Mutating an antibody against a bacterial sulfur carrier

The surface covered by this antibody Fv combines an exposed strand edge, a small hydrophobic patch and a tail ending in two glycines. It belongs to the sulfur carrier subunit of bacterial molybdopterin synthase. All structures and binding outcomes here were computed, not measured.

Target sequence: MVNVFLGSNLQRFTHGVEEVEVNASSVKSLIAELDRRYPGIADALDPKFALAINGEVIANPGYEKISDGSEVRFLAPMQGG

Starting design: VH: EVQLQQSGAELVRPGSSVKISCKGSGYTFTDQNMNWVKQRPGQGLEWIGQIMPKDDIVNYNGKFKGKATLTADKSSSTAYMQLSSLTSEDSAVYFCASPSEENPTTMHFWGQGTSVTVSS VL: DIVLTQSPASLTVSLGQRATISCRASESVYYGGDNYLHWYQQKPGQPPKLLIYRASNLESGIPARFSGSGSRTDFTLTINPVEADDVATYYCQQTVSWQVTFGGGTKLEIK

Here is the predicted structure of the unmutated complex.
């Protein structure tokens, strides 16, 4: 299970829920599970999105593996944005 | 007036660790990221990484992962950088830098620099 | 990582002349309508000082004889006219990527 923190633009799909638990082992499967649960959320992602995984920024996360118990936070495509 | 005040010069032995600080004043510390930059004598600028103190999110230059550890203490408005397993290659001046509110992707405010000298 | 290549590595000009410094990026620094390419001046013994942000915007307090131009991958810092106070090293920087990088620097000298 992975704890996922959503930015404000994605929270419109969760009706304001900021944090969700997701059963996923990769960024790809995490996004697929989020989209299954909240239809349309995957299409709302900027193609150049970044993640913070356990407090560390991953700038090109598309194939990143995610360990069980990890914290994942969606970030803007660039800092300050 | 925004000010970044860095800790004093360090003379350290190879293989040891050092922790330098950067205290921010004149702005809301948690509203801005804090960057760290390395400059060896006579050399150019090298970005080490940044910390976003609000959430303790860190972003490292891959070259410095495992070498540098960035932390922040929100209660004292102080950012820290620890350098581990020091070698002569780590001898440099280290700067902290933060953006302005108007231009959050820049390095507008700079500390005075902290000299680290690694010698046997 | 986005590599920033500055040219020339050093430049010697006469007082009152134009100095032109180039920065070329290995990938576009354009995002959301802006080029995230910045210019800094550094004098010996001092921290860097921001001159130009987002390619062409003059930072508050910087003389108008400094200007920036360019887009996407090719950028220029122009100093016209060059004054004695401009003896320094100049760096470009990109922040379009979470992996921030600097150019190698261009040293300006007055003959």
């Amino acid at each position: 299970m992975v704890n996922v923190f959503l930015g404000s633009n994605l929270q419109r799909f969760t009706h304001g829920v900021e944090e969700v638990e997701v059963n996923a082992s990769s960024v790809k499967s995490l996004i697929a599970e989020l989209d299954r649960r909240y239809p349309g959320i995957a299409d709302a992602l900027d193609p150049k999105f970044a993640l913070a995984i356990n407090g560390e920024v991953i700038a090109n996360p598309g194939y990143e593996k995610i360990s069980d118990g990890s914290e994942v936070r969606f970030l803007a495509p660039m800092q300050g944005g | 007036e925004v000010q970044l005040q860095q800790s004093g010069a360090e003379l350290v032995r190879p293989g040891s660790s050092v922790k330098i600080s950067c205290k921010g004043s004149g702005y809301t510390f948690t509203d801005q990221n804090m960057n760290w930059v390395k400059q060896r004598p006579g050399q150019g600028l090298e970005w080490i990484g940044q910390i976003m103190p609000k959430d303790d999110i860190v972003n490292y230059n891959g070259k410095f992962k495992g070498k540098a550890t960035l932390t922040a203490d929100k209660s004292s408005s102080t950012a820290y950088m620890q350098l581990s397993s020091l070698t002569s290659e780590d001898s440099a001046v280290y700067f902290c830098a933060s953006p302005s509110e108007e231009n959050p992707t820049t390095m507008h405010f700079w500390g005075q620099g902290t000299s680290v000298t690694v010698s046997s | 990582d986005i590599v920033l290549t500055q040219s020339p590595a050093s430049l010697t000009v006469s007082l009152g002349q134009r100095a032109t410094i180039s920065c070329r990026a290995s990938e576009s620094v354009y995002y959301g309508g802006d080029n995230y390419l910045h210019w800094y001046q550094q004098k010996p013994g001092q921290p860097p000082k921001l001159l130009i942000y987002r390619a062409s915007n003059l930072e508050s307090g910087i003389p108008a004889r400094f200007s920036g131009s360019g887009s996407r991958t090719d950028f220029t810092l122009t100093i016209n006219p060059v004054e004695a106070d401009d003896v320094a090293t100049y760096y470009c920087q990109q922040t379009v990527s979470w992996q921030v990088t600097f150019g190698g620097g261009t040293k300006l000298e007055i003959k």

Antibody residues carry H: or L: for the heavy or light chain, numbered sequentially along each, and target residues have no prefix. Each variant was built on, and compared with, the best design so far, called the working design.

H:N59->D + L:Y31->D + L:Y36->R pushed predicted binding sharply downward. In CDR-H2, H:N59 had rested against V57. In CDR-L1, both tyrosines had touched M78 in the tail, with L:Y31 also meeting P77 and hydrogen bonding to D46. The variant could not be placed reliably. Charges may have suited these largely nonpolar contacts poorly, but no single mutation could be blamed.

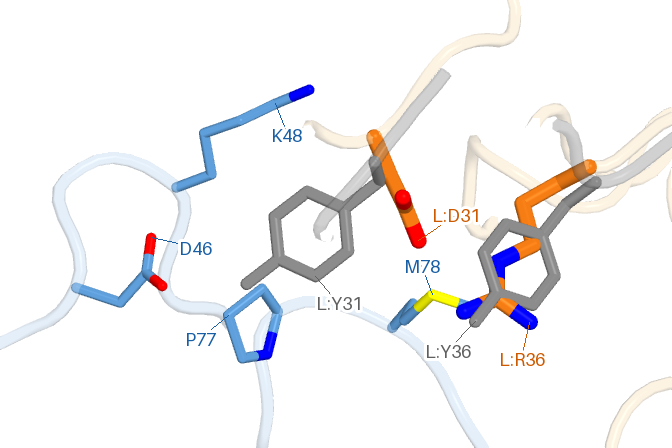
L:Y31->D + L:Y36->R laid onto the earlier pose, with old side chains gray, new ones orange and target residues D46, K48, P77 and M78 blue. The close-ups each come from a single predicted structure, whose polar contacts are dashed; the description keeps to bonds found in a majority of the models.

H:N33->L + H:N59->W + L:W98->T gave a binder predicted to be far looser than the working design, with no dependable pose. H:N33 had only grazed Q79, whereas L:W98 in CDR-L3 had covered A50, V57, L75, M78 and Q79 and hydrogen bonded to the backbone of A76 and P77. Threonine was probably too small for that patch, though added bulk at H:59 could also have interfered.

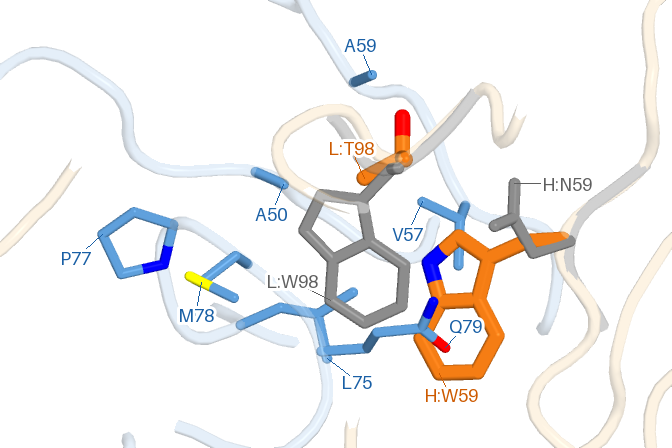
L:W98->T + H:N59->W laid onto the earlier pose near A50, V57, L75 and M78.

In the modelled complex, H:V58->K + H:P104->K + L:S97->N enhanced affinity. H:K58 kept the valine's backbone hydrogen bonds to G55 and V57 but lost its contact with E56. In CDR-H3, H:K104 met G80 more lightly than proline had, while L:N97 brushed P77, M78 and Q79 where serine had made no steady contact. These small changes did not readily explain the gain. All three mutations entered the working design.

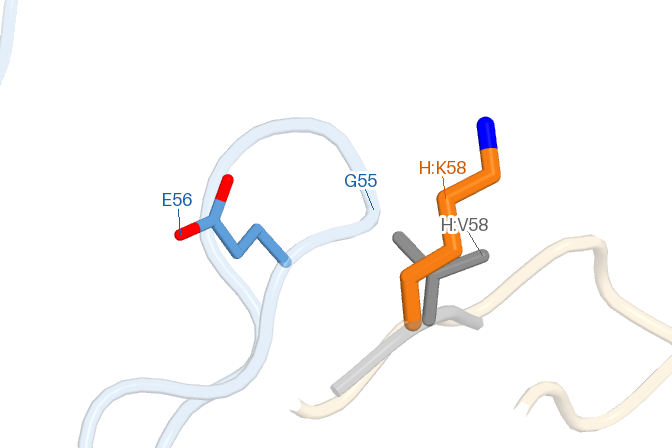
H:V58->K beside G55 and E56.

With H:D55->E + L:W98->Y + L:V100->L, predicted target engagement was comparable to that of the working design. The longer H:E55 reached R73, and L:L100 settled against M78. L:Y98 retained the hydrophobic patch and the bond to A76 but let go of Q79, which also lost its hydrogen bond to H:Q50. Gains and losses may have cancelled, and the mutations were not kept.

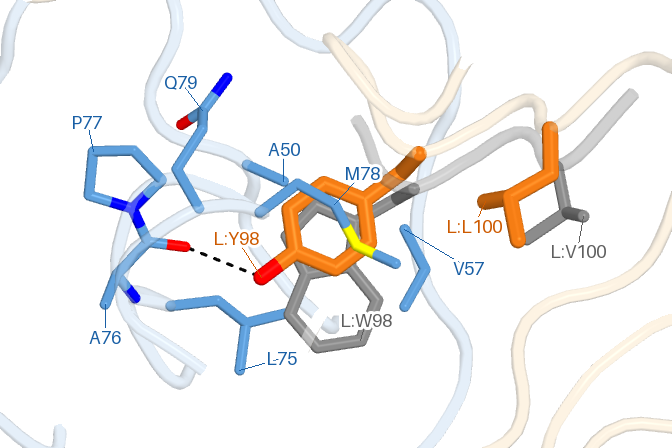
L:W98->Y + L:V100->L with A50, V57, L75, M78 and Q79.

L:Y31->R + L:Y36->F + L:T95->V moved predicted binding downward. L:R31 left P77 and M78 for Q79 and lay near K48, where like charges may have repelled. L:F36 moved from M78 to Q79 and G80, and L:V95 only skimmed Q79. Both H:Q50 and L:W98 lost their hold on Q79. The working design stayed as it was.

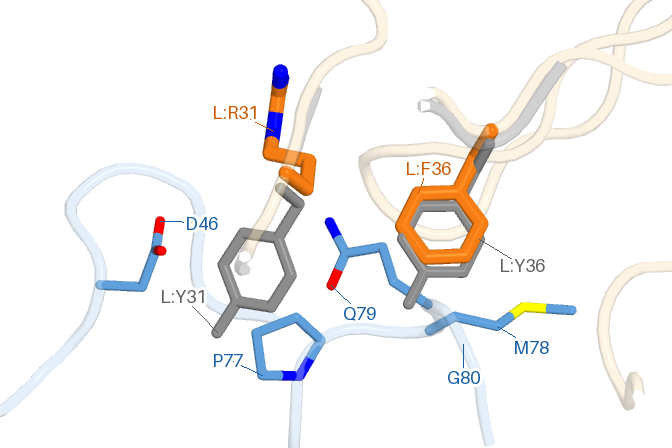
L:Y31->R + L:Y36->F with D46 and the tail from P77 to G80.

H:K58->T + H:S100->G + L:V100->P was predicted to bind more loosely and was set aside. H:T58 preserved the backbone pairing and added a hydrogen bond to G55, while H:100 made no steady contact either way. L:P100 lost valine's light touch on Q79, and the bond between H:Q50 and Q79 disappeared. Glycine loosens a backbone and proline restricts it, so altered loop shape may have outweighed the added bond.

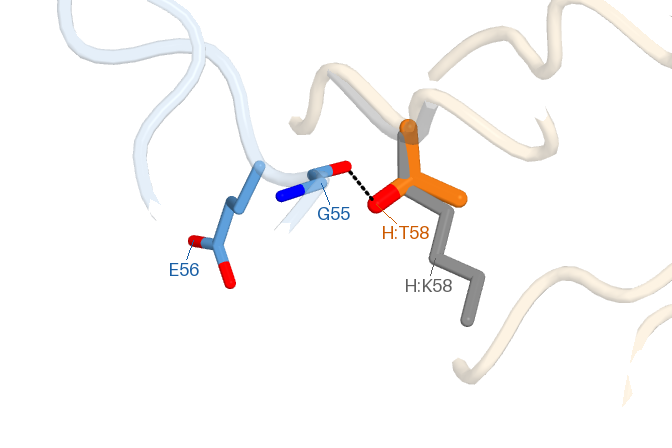
H:K58->T beside G55 and E56.

On its own, L:W98->N greatly reduced the computed affinity of the complex. Of the tryptophan's contacts, asparagine kept only A50. H:Q50 again lost Q79, and new contacts from H:I57 to R73 and L75 did not compensate. This isolated mutation, which was discarded, suggested that a small polar side chain could not replace a ring on the hydrophobic patch.

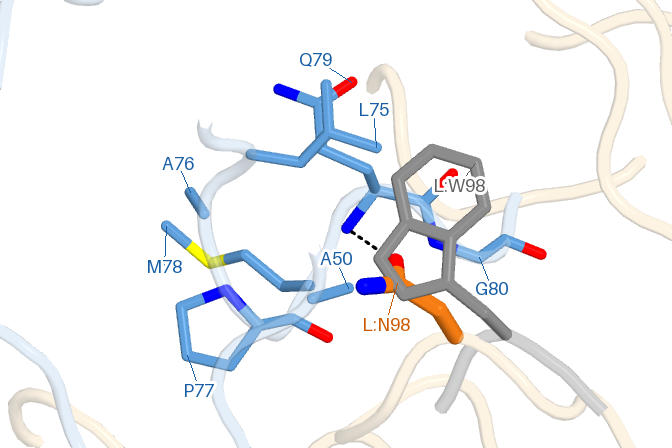
L:W98->N with A50 and the stretch from L75 to G80.

The effect of H:K58->T + L:W98->I + L:Q99->E was a steep fall in predicted engagement, and no trustworthy pose emerged. L:Q99 had made no steady contact, and threonine at H:58 had earlier preserved the strand pairing. The missing ring was therefore a plausible cause, hinting that hydrophobicity alone was insufficient at L:98, though the other mutations may have contributed.

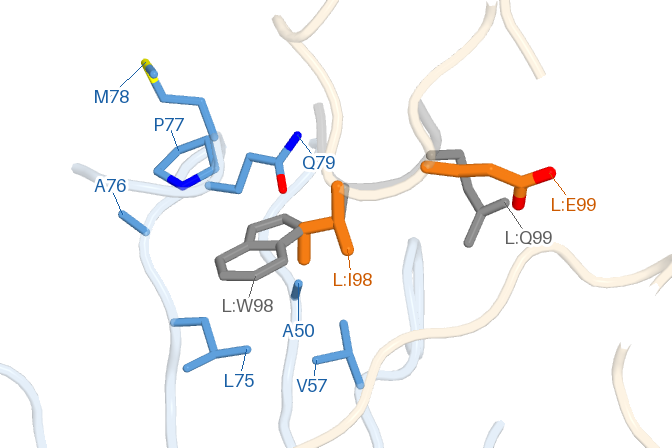
L:W98->I + L:Q99->E laid onto the earlier pose near A50, V57, L75 and M78.

L:Y31->F + L:T95->V + L:W98->Y pushed predicted binding upward, and the pose shifted. L:F31 kept P77 but released M78, against which L:V95 now packed where threonine had hardly reached. L:Y98 held A50, V57, L75, M78 and the bond to A76. Meanwhile L:N97 gained contact with K48 and a hydrogen bond to the F49 backbone, L:Y36 moved from M78 to Q79, and H:Q50 lost its bond to Q79. Two of these mutations had appeared in discarded variants, so their value probably depended on their neighbours. This became the working design.

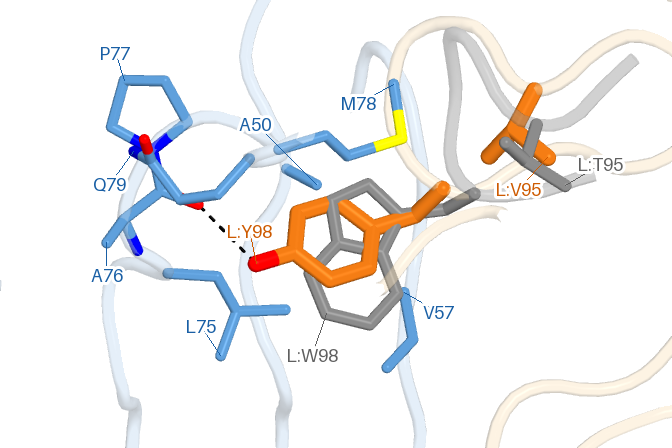
L:W98->Y + L:T95->V with A50, V57, L75, A76 and M78.

H:K58->V + L:N97->G + L:Y98->W left the binder far looser by prediction, without a credible pose. L:N97 had been lying against K48 and F49 and hydrogen bonding to N60 and the F49 backbone. Because the other two mutations restored starting residues, losing the asparagine was a likely cause, although tryptophan might also have fitted the shifted pose less well.

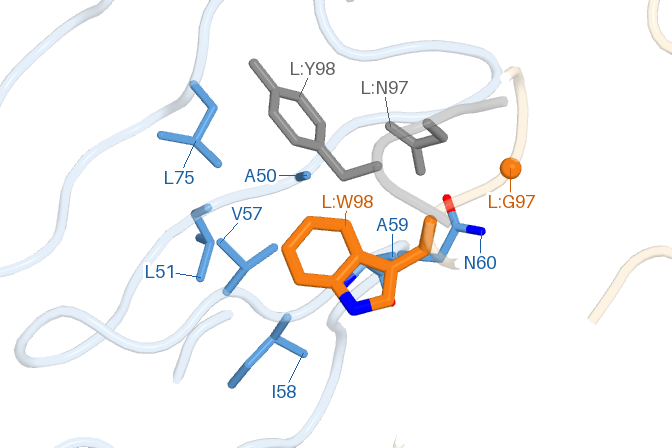
L:Y98->W + L:N97->G laid onto the earlier pose near A50, V57, N60 and L75.

For the modelled complex, H:N59->R + L:F31->H + L:Y36->A was a strongly affinity-reducing change. H:N59 had contacted V57, L:F31 had met P77, and L:Y36 had lain along Q79 and G80, bonding to the G80 backbone. The new contacts could not be established. Alanine presumably removed support for the tail, and arginine may have been too bulky beside V57.

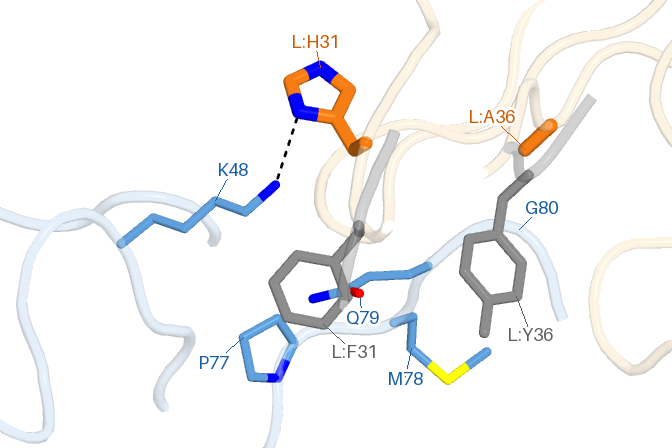
L:F31->H + L:Y36->A with K48 and the tail from P77 to G80.

L:F31->E improved predicted engagement and was carried into the working design. Phenylalanine had leaned on P77, whereas glutamate made no steady target contact, so the contacts did not explain the result. Distant attraction to K48 was conceivable but unproven, and aspartate here had belonged to a much poorer variant. The ring at L:31 was evidently dispensable in this background.

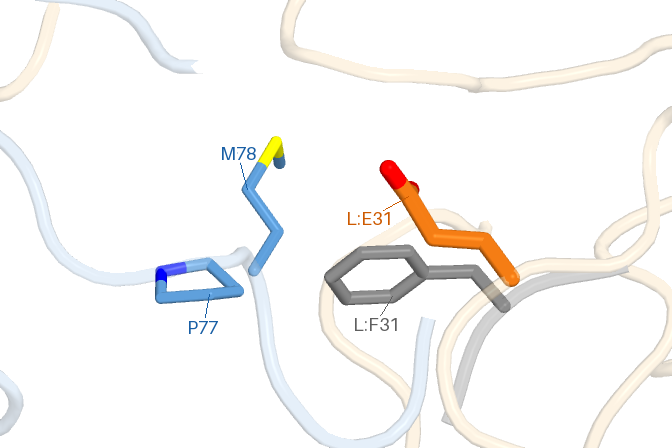
L:F31->E with P77 and M78.

H:K58->R + L:N97->I + L:Y98->S drove predicted binding far downward and left the pose uncertain. Isoleucine has no side-chain group to replace asparagine's hydrogen bonding, and serine is too short to span the patch that tyrosine had covered. Either loss could have mattered, and neither was separated from the arginine at H:58.

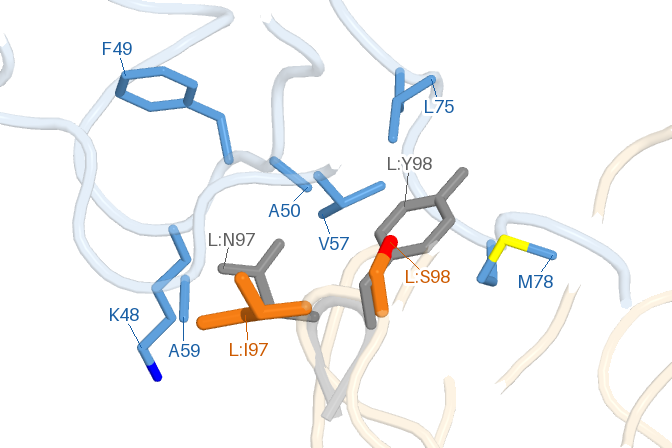
L:N97->I + L:Y98->S with K48, F49, A50, V57, L75 and M78.

H:T105->V + L:E31->Y + L:Y98->W was expected to bind less tightly than the working design. H:T105 had packed against M78 and G81, but valine merely brushed Q79. The pose shifted and earlier contacts returned: L:Y31 with P77 and M78, L:Y36 with M78, and both L:W98 and H:Q50 with Q79. Recovering them was not enough, perhaps because CDR-H3 had loosened its hold on the tail.

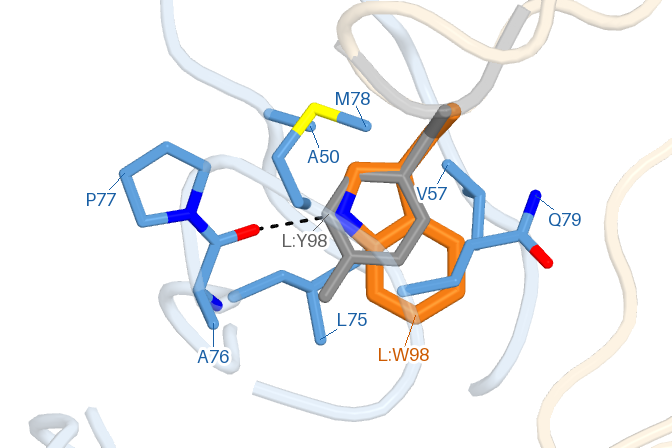
L:Y98->W with A50, V57 and the stretch from L75 to Q79.

H:K104->Y reduced affinity in the computed complex and was not kept. Lysine had grazed M78 and Q79, and tyrosine grazed M78 and G80. The ring gained no firm packing, and these faint contacts left the decline unexplained.

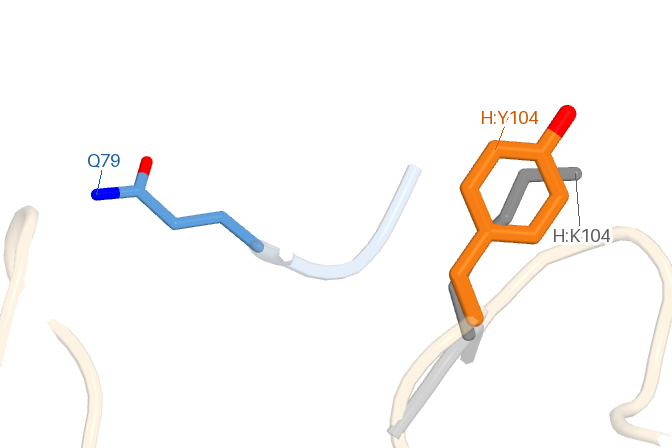
H:K104->Y beside Q79.

The best design overall carried H:V58->K + H:P104->K + L:Y31->E + L:T95->V + L:S97->N + L:W98->Y. It was predicted to bind far better than the start, with a confidently modelled interface.

Final design: VH: EVQLQQSGAELVRPGSSVKISCKGSGYTFTDQNMNWVKQRPGQGLEWIGQIMPKDDIKNYNGKFKGKATLTADKSSSTAYMQLSSLTSEDSAVYFCASPSEENKTTMHFWGQGTSVTVSS VL: DIVLTQSPASLTVSLGQRATISCRASESVYEGGDNYLHWYQQKPGQPPKLLIYRASNLESGIPARFSGSGSRTDFTLTINPVEADDVATYYCQQVVNYQVTFGGGTKLEIK

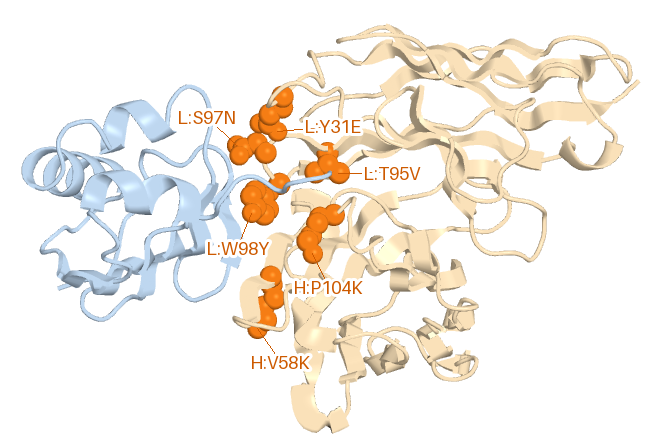
The whole final complex, with the target pale blue, the binder pale orange and side chains that differ from the start as orange spheres.

Against this target, the predictions favored an aromatic ring at L:98, tyrosine in the final setting, covering A50, V57, L75 and M78 and bonding to the A76 backbone. Beside it they favored a polar L:N97 bonding to F49 and N60. Along the strand edge, H:58 paired through its backbone with G55 and V57, supported by H:N59 on V57 and by H:Y60 and a salt bridge from H:K65 at E56. The favored designs met the tail with compact side chains at L:V95 and H:T105 and a ring at L:Y36, and did not need the H:Q50 bond to Q79. Single mutations favored glutamate over phenylalanine at L:31 and lysine over tyrosine at H:104. The clearest thing to avoid was a nonaromatic residue at L:98. Replacing L:N97, L:Y36, H:N59 or H:T105 also accompanied weaker predicted binding, though each was tested only alongside other mutations.